Side-chain preferences of a minibinder against UPF0102 protein CHU93_11095

The binder covered one helical face of UPF0102 protein CHU93_11095 from Sandarakinorhabdus, along with neighbouring strand and loop residues. Isoleucines, tryptophans and alanine gave this surface a hydrophobic middle, with positively charged arginines toward either end.

Target sequence: MADRRARERWGRRAEQIAAIWLIAKGYRLLARRVQTPGGEIDLVMRTADTLVFVEVKARATLDSVLAALHPAAQRRCQAAARWLSPRFGWPGAAIRHDAVLIRPWALPRHLIGIWRDE

Starting binder, 85 residues: GLSEADRRDLETLIQLLRALAKLAAGQDPDDEFFKPSSEEAARRQKAIGWMLIKAVFKQLEKFFPSVPKSTLYAEKKEIKEVLDA

The two are predicted to dock like this:
Amino acid sequence: MADRRARERWGRRAEQIAAIWLIAKGYRLLARRVQTPGGEIDLVMRTADTLVFVEVKARATLDSVLAALHPAAQRRCQAAARWLSPRFGWPGAAIRHDAVLIRPWALPRHLIGIWRDE
Amino acid sequence: GLSEADRRDLETLIQLLRALAKLAAGQDPDDEFFKPSSEEAARRQKAIGWMLIKAVFKQLEKFFPSVPKSTLYAEKKEIKEVLDA
């Protein structure tokens, strides 16, 4: 019980840090923790020409993120992006899926374009 | 003038930056994962936090050009005081 509550708090803080990191890199935050029929999207961000769906991974290694590129997870994220695109998108917007790895004592690691949304 | 949507967005971002400042300063008693293990780690954590806060304020000037720079400066100063507390 205590460990689960700690993980939930850490996950929320990791999401906040990831959002701030991306804003510092010039992304604009559109929404956080957005529900879709296929699950929750951690962050919806944008650049001038791209709508970016971001997964935040706390304490994850690069290897664990790459292993999570399972076809079922990819399909869920792509379906969620299609569901959200009318709400957040604009004419000509590209769609991109990113991940941000968060550790307490290190700068975030931003993985750009982990999946393609076609 | 500043639209209602832009006001809400700016307030949300300022709140996120204040939360980061508290976390970087070690003022979040419920999050032992960010508690620094040494004085050097604490100083580095604050420096990283301040670097991020400054970088975001630079982006806010671009995202909200109708907001006076003096307003953003006042918010940035308040957040620095939280970080340094």

All the structures and binding outcomes described here were computed, and none was measured.

In the starting design, the binder's first two helices lay over target Ile17, Ile20, Trp21, Ile23 and Ala24. The loop between those helices reached target Trp10, Arg13 and Trp105, while acidic residues early in helix 1 met target Arg28. Each mutant below changed one binder residue in the best design so far and was compared with that design.

1. Alanine 19 to aspartate, in helix 1, greatly increased predicted affinity and was carried forward. The alanine had no stable contact with the target, and the aspartate only grazed target Gln16. Elsewhere, binder Gln59 gained a hydrogen bond to the backbone of target Ala24, while binder Phe34 lost its packing against target Pro104. The new hydrogen bond may have helped, but these contacts did not readily explain so large a gain.

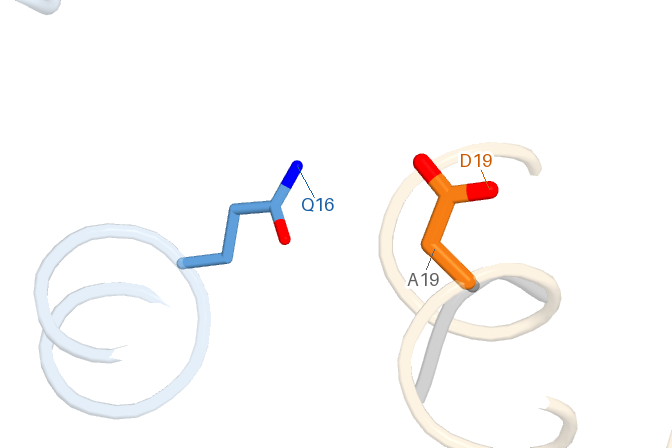
Binder alanine 19 to aspartate beside target Gln16, with the old side chain in gray, the new one in orange and the target in blue. Dashes in these pictures mark polar contacts in a single prediction; the text follows the consensus of the predictions, so the two can differ.

2. Aspartate 28 to glutamine, in the loop, was predicted to be deleterious. A salt bridge with target Arg13 became a hydrogen bond from a longer, uncharged side chain. Binder Leu23, Ala24 and Phe34 picked up contacts with target Trp105, while binder Pro36 left that ring and binder Ile48 left target Leu107. The longer residue may have shifted how the loop sat.

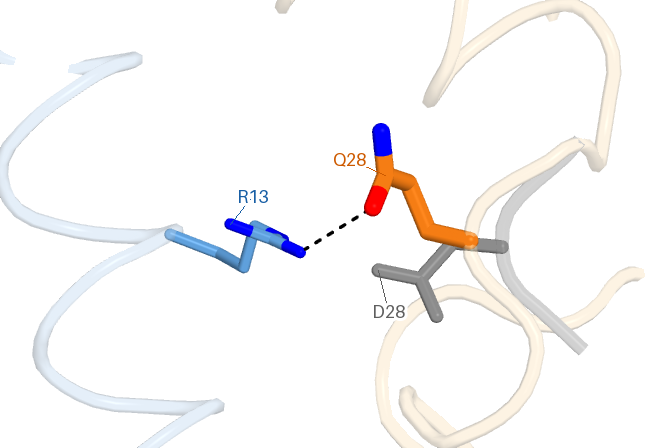
Binder aspartate 28 to glutamine, with target Arg13.

3. Predicted affinity also decreased with aspartate 28 to glutamate. The glutamate kept the salt bridge to target Arg13 and added packing against it, so the contacts offered no obvious cause. Since the charge was unchanged, the extra methylene was the likelier problem, perhaps through added flexibility or a poorer fit in the loop.

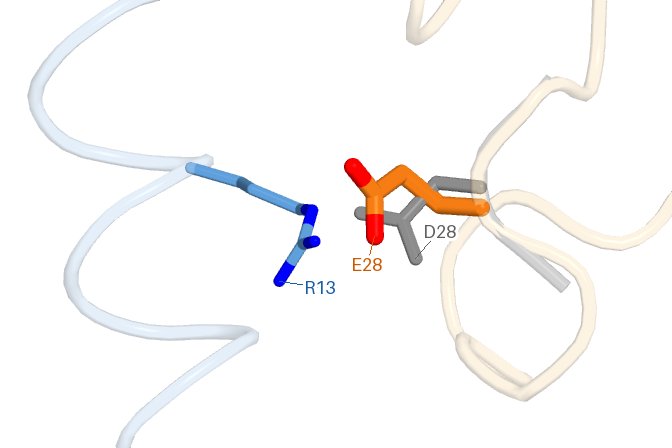
Binder aspartate 28 to glutamate, with target Arg13.

4. Leucine 16 to serine, in helix 1, was predicted to be strongly deleterious. The leucine had rested against target Gln16 and Ile20, whereas serine reached only Ile20. Binder Leu20, Asp31 and Phe33 also lost packing against target Ile20, Arg13 and Pro104, respectively. A small polar residue probably left this hydrophobic patch poorly covered and loosened the surrounding interface.

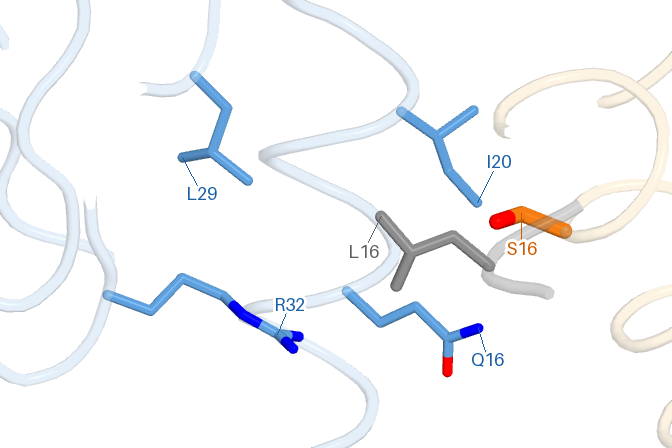
Binder leucine 16 to serine, among target Gln16, Ile20, Leu29 and Arg32.

5. The mutation of leucine 23 to valine, further along helix 1, decreased predicted affinity. Leucine had spanned target Arg13 and Ile17, but valine kept only the arginine contact. Being shorter and branched close to the backbone, it apparently could not reach the hydrophobic surface of the isoleucine.

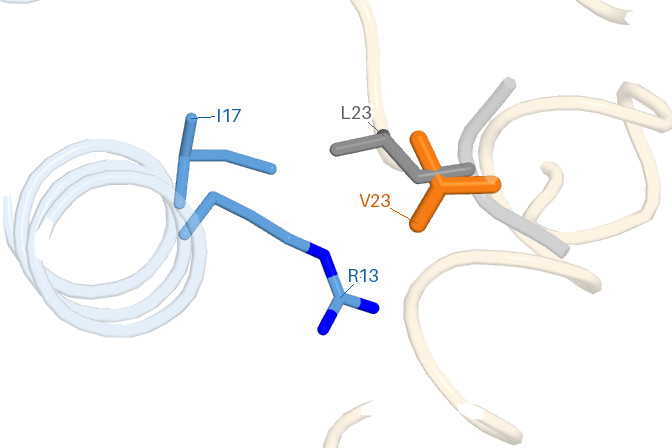
Binder leucine 23 to valine, with target Arg13 and Ile17.

6. With leucine 17 to phenylalanine, predicted affinity decreased sharply. This helix 1 leucine had lain against target Ile20, and the mutant could not be placed on the target with confidence. The rigid aromatic ring may have been too bulky for the space, although there was no reliable structure in which to check this.

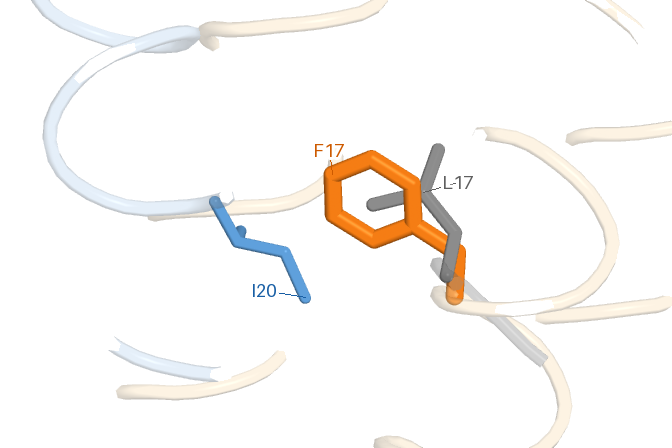
Binder leucine 17 to phenylalanine near target Ile20, with the mutant laid onto the earlier design's pose.

7. Arginine 44 to serine, in helix 2, was predicted to be deleterious. The arginine had only brushed target Trp105, and serine made no lasting contact. Binder Gln45 gained a hydrogen bond to that tryptophan, but binder Pro36 and Ile48 came away from target Trp105 and Leu107, respectively. The long arginine may therefore have mattered mainly by supporting nearby packing.

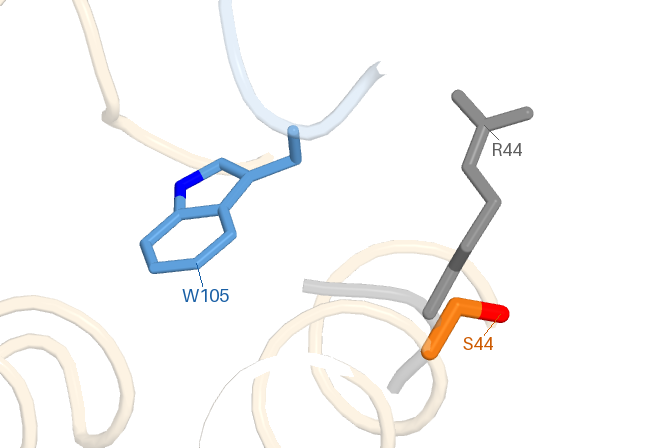
Binder arginine 44 to serine, with target Trp105.

8. Changing phenylalanine 63 to methionine, also in helix 2, lowered predicted affinity. The ring had covered target Gly26 and Arg28, whereas methionine made just a glancing contact with target Ile23. Binder Gln59 lost its contact with target Gly26 too, and new packing of binder Phe34 and Met51 against target Pro104 and Leu107 did not compensate. Glycine leaves its backbone exposed, and a flat ring probably suited that surface better than a flexible chain.

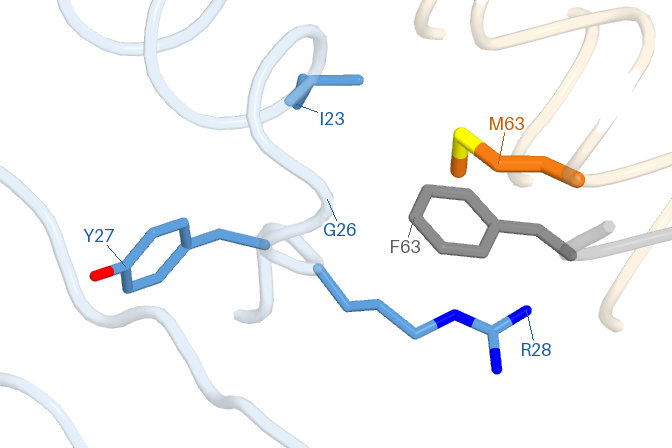
Binder phenylalanine 63 to methionine, with target Ile23, Gly26, Tyr27 and Arg28.

9. The loop mutation proline 36 to alanine was predicted to be deleterious. Proline had sat against target Trp105, while alanine found no consistent partner. Binder Asp31 also lost its salt bridge with target Arg13, although binder Phe34 gained contact with target Pro104. Proline both stacks well on aromatic rings and restricts the backbone, so either property could have contributed.

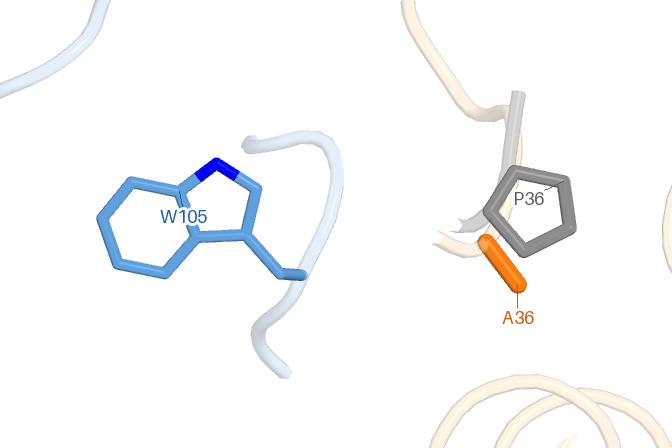
Binder proline 36 to alanine, with target Trp105.

10. Leucine 17 to proline caused a large decrease in predicted affinity. Where leucine had contacted target Ile20, the mutant gave no dependable binding arrangement. Proline lacks the amide hydrogen needed for helical hydrogen bonding, so it probably distorted helix 1 as well as removing the leucine's packing.

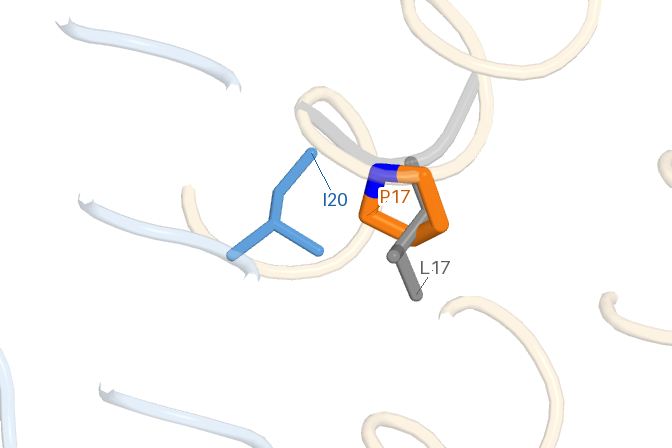
Binder leucine 17 to proline, with target Ile20.

11. Aspartate 31 to tryptophan, in the loop, was predicted to be highly deleterious. The aspartate had both packed against target Arg13 and formed a salt bridge with it, but tryptophan held no persistent contact. Binder Asp30 gained salt bridges to target Arg9 and Arg13, plus packing against the former, while binder Phe33 lost target Pro104. A neighbouring acid seemingly could not make up for replacing a small charged residue with a bulky ring.

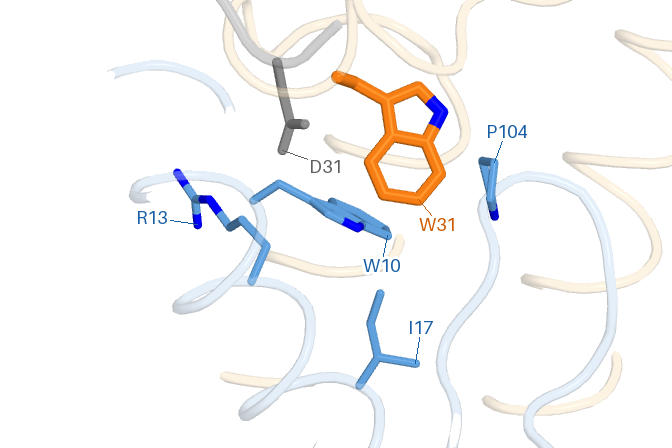
Binder aspartate 31 to tryptophan, with target Trp10, Arg13, Ile17 and Pro104.

12. Aspartate 9 to glutamate, early in helix 1, was predicted to be beneficial, and this mutant became the best design so far. Although the aspartate had paired with target Arg28 in the starting design, it no longer did so reliably once position 19 had changed. Glutamate formed that salt bridge, probably because its extra methylene gave the carboxylate enough reach. The gain came despite binder Pro36 losing contact with target Trp105.

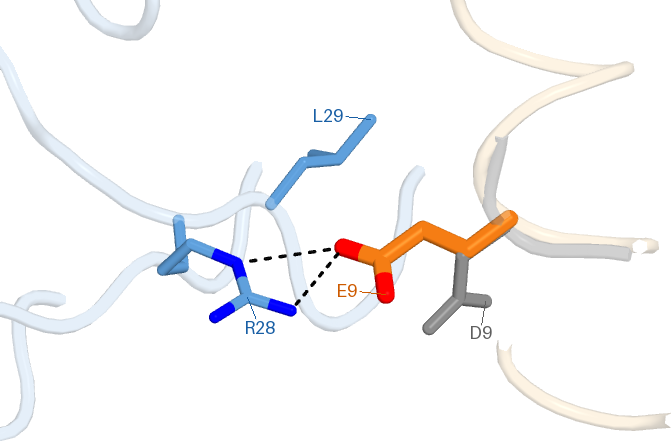
Binder aspartate 9 to glutamate, with target Arg28 and Leu29.

13. Predicted affinity increased with leucine 13 to threonine, one helical turn further on, and the mutation was kept. Leucine had scarcely reached target Ile23, whereas threonine settled against it. Binder Asp6 gained a salt bridge with target Arg28, and binder Glu9 added packing against target Arg28 and Leu29. The smaller side chain may have let this end of helix 1 sit closer to the target.

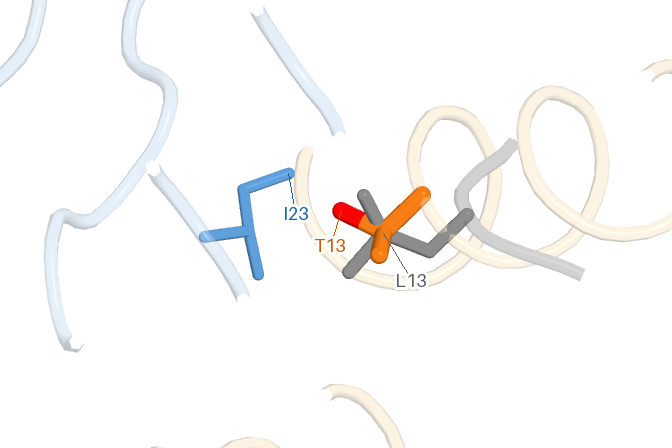
Binder leucine 13 to threonine, with target Ile23.

14. Leucine 16 to lysine decreased predicted affinity steeply. The leucine had covered target Gln16 and Ile20, and no trustworthy model of the mutant complex emerged. Burying a positive charge against a hydrophobic patch on an arginine-rich surface was probably costly. Together with the serine mutant, this suggested a need for nonpolar bulk here.

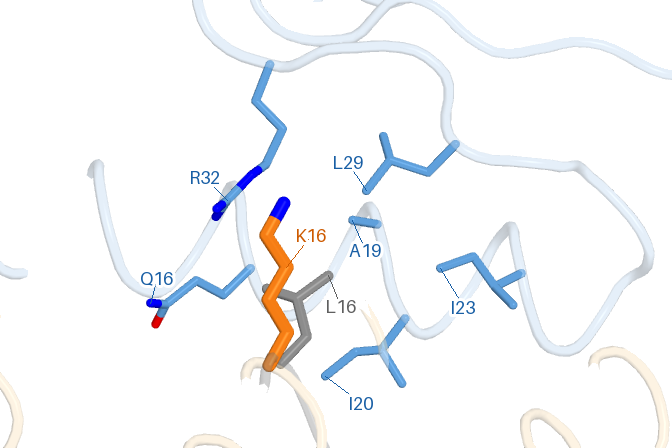
Binder leucine 16 to lysine, laid onto the earlier design's pose, with target Gln16, Ala19, Ile20, Ile23, Leu29 and Arg32.

15. Aspartate 28 to serine was predicted to be neutral, and the aspartate was retained. The salt bridge to target Arg13 became a hydrogen bond, as it had with glutamine, but this time without an evident penalty. That pointed to side-chain length mattering more than charge, though the two mutants were made in different backgrounds.

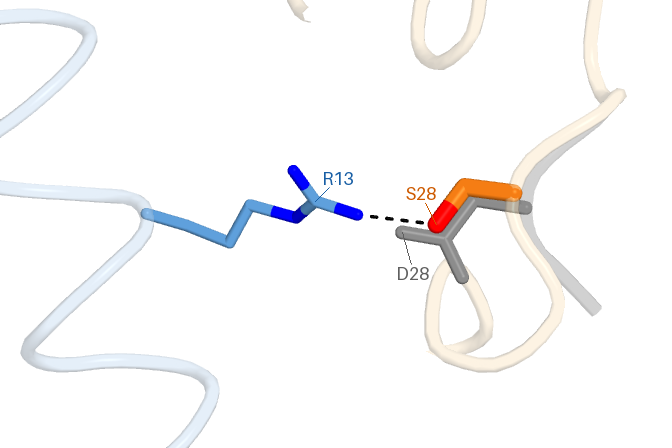
Binder aspartate 28 to serine, with target Arg13.

16. Aspartate 28 to glycine left predicted affinity about the same and was not carried forward. Glycine gave up the salt bridge with target Arg13 without forming another stable contact, and binder Asp30 lost its packing against target Arg9. The bridge thus appeared dispensable in this design. Across the substitutions at this position, the small residues were tolerated and the longer ones were not.

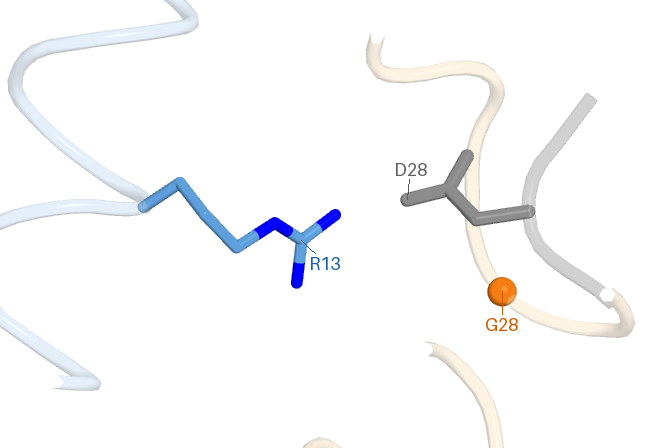
Binder aspartate 28 to glycine, with target Arg13.

The best design overall was mutant 13, which combined alanine 19 to aspartate, aspartate 9 to glutamate and leucine 13 to threonine. Its predicted affinity was far higher than that of the starting design, and its interface was modelled with confidence.

Final binder sequence: GLSEADRRELETTIQLLRDLAKLAAGQDPDDEFFKPSSEEAARRQKAIGWMLIKAVFKQLEKFFPSVPKSTLYAEKKEIKEVLDA

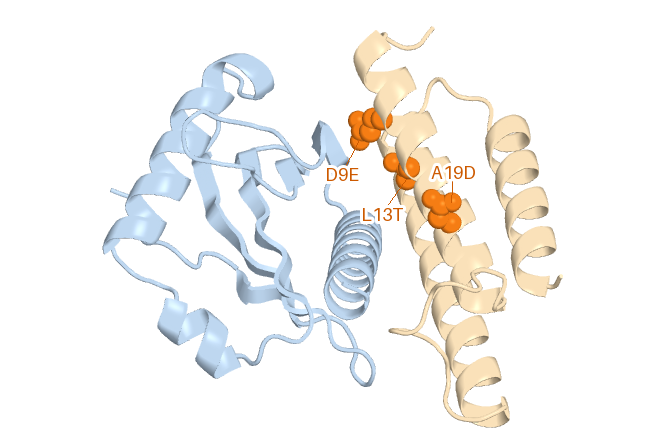
The whole final complex, with the target in pale blue, the binder in pale orange and the changed binder side chains Glu9, Thr13 and Asp19 as orange spheres.

At the centre of the interface, the predictions favored leucines at binder positions 16 and 17 against target Ile20, and leucine over valine at 23. They also favored aspartate over alanine at 19, for reasons the contacts left unclear. Binder Leu20, Leu52, Ala55, Val56 and Gln59 completed the cover of the target helix, and binder Phe33 and Phe34 added aromatic packing from the loop, though none of these was varied.

Around target Arg28, the predictions favored an acid with glutamate's reach at binder position 9, a compact threonine at 13 and an aromatic ring at 63. Toward target Arg13 and Trp105, they favored aspartate at binder position 31, proline at 36, arginine at 44 and a short residue, charged or not, at 28. The changes they argued against were polar residues at 16, phenylalanine or proline at 17, longer side chains at 28 and a bulky ring at 31.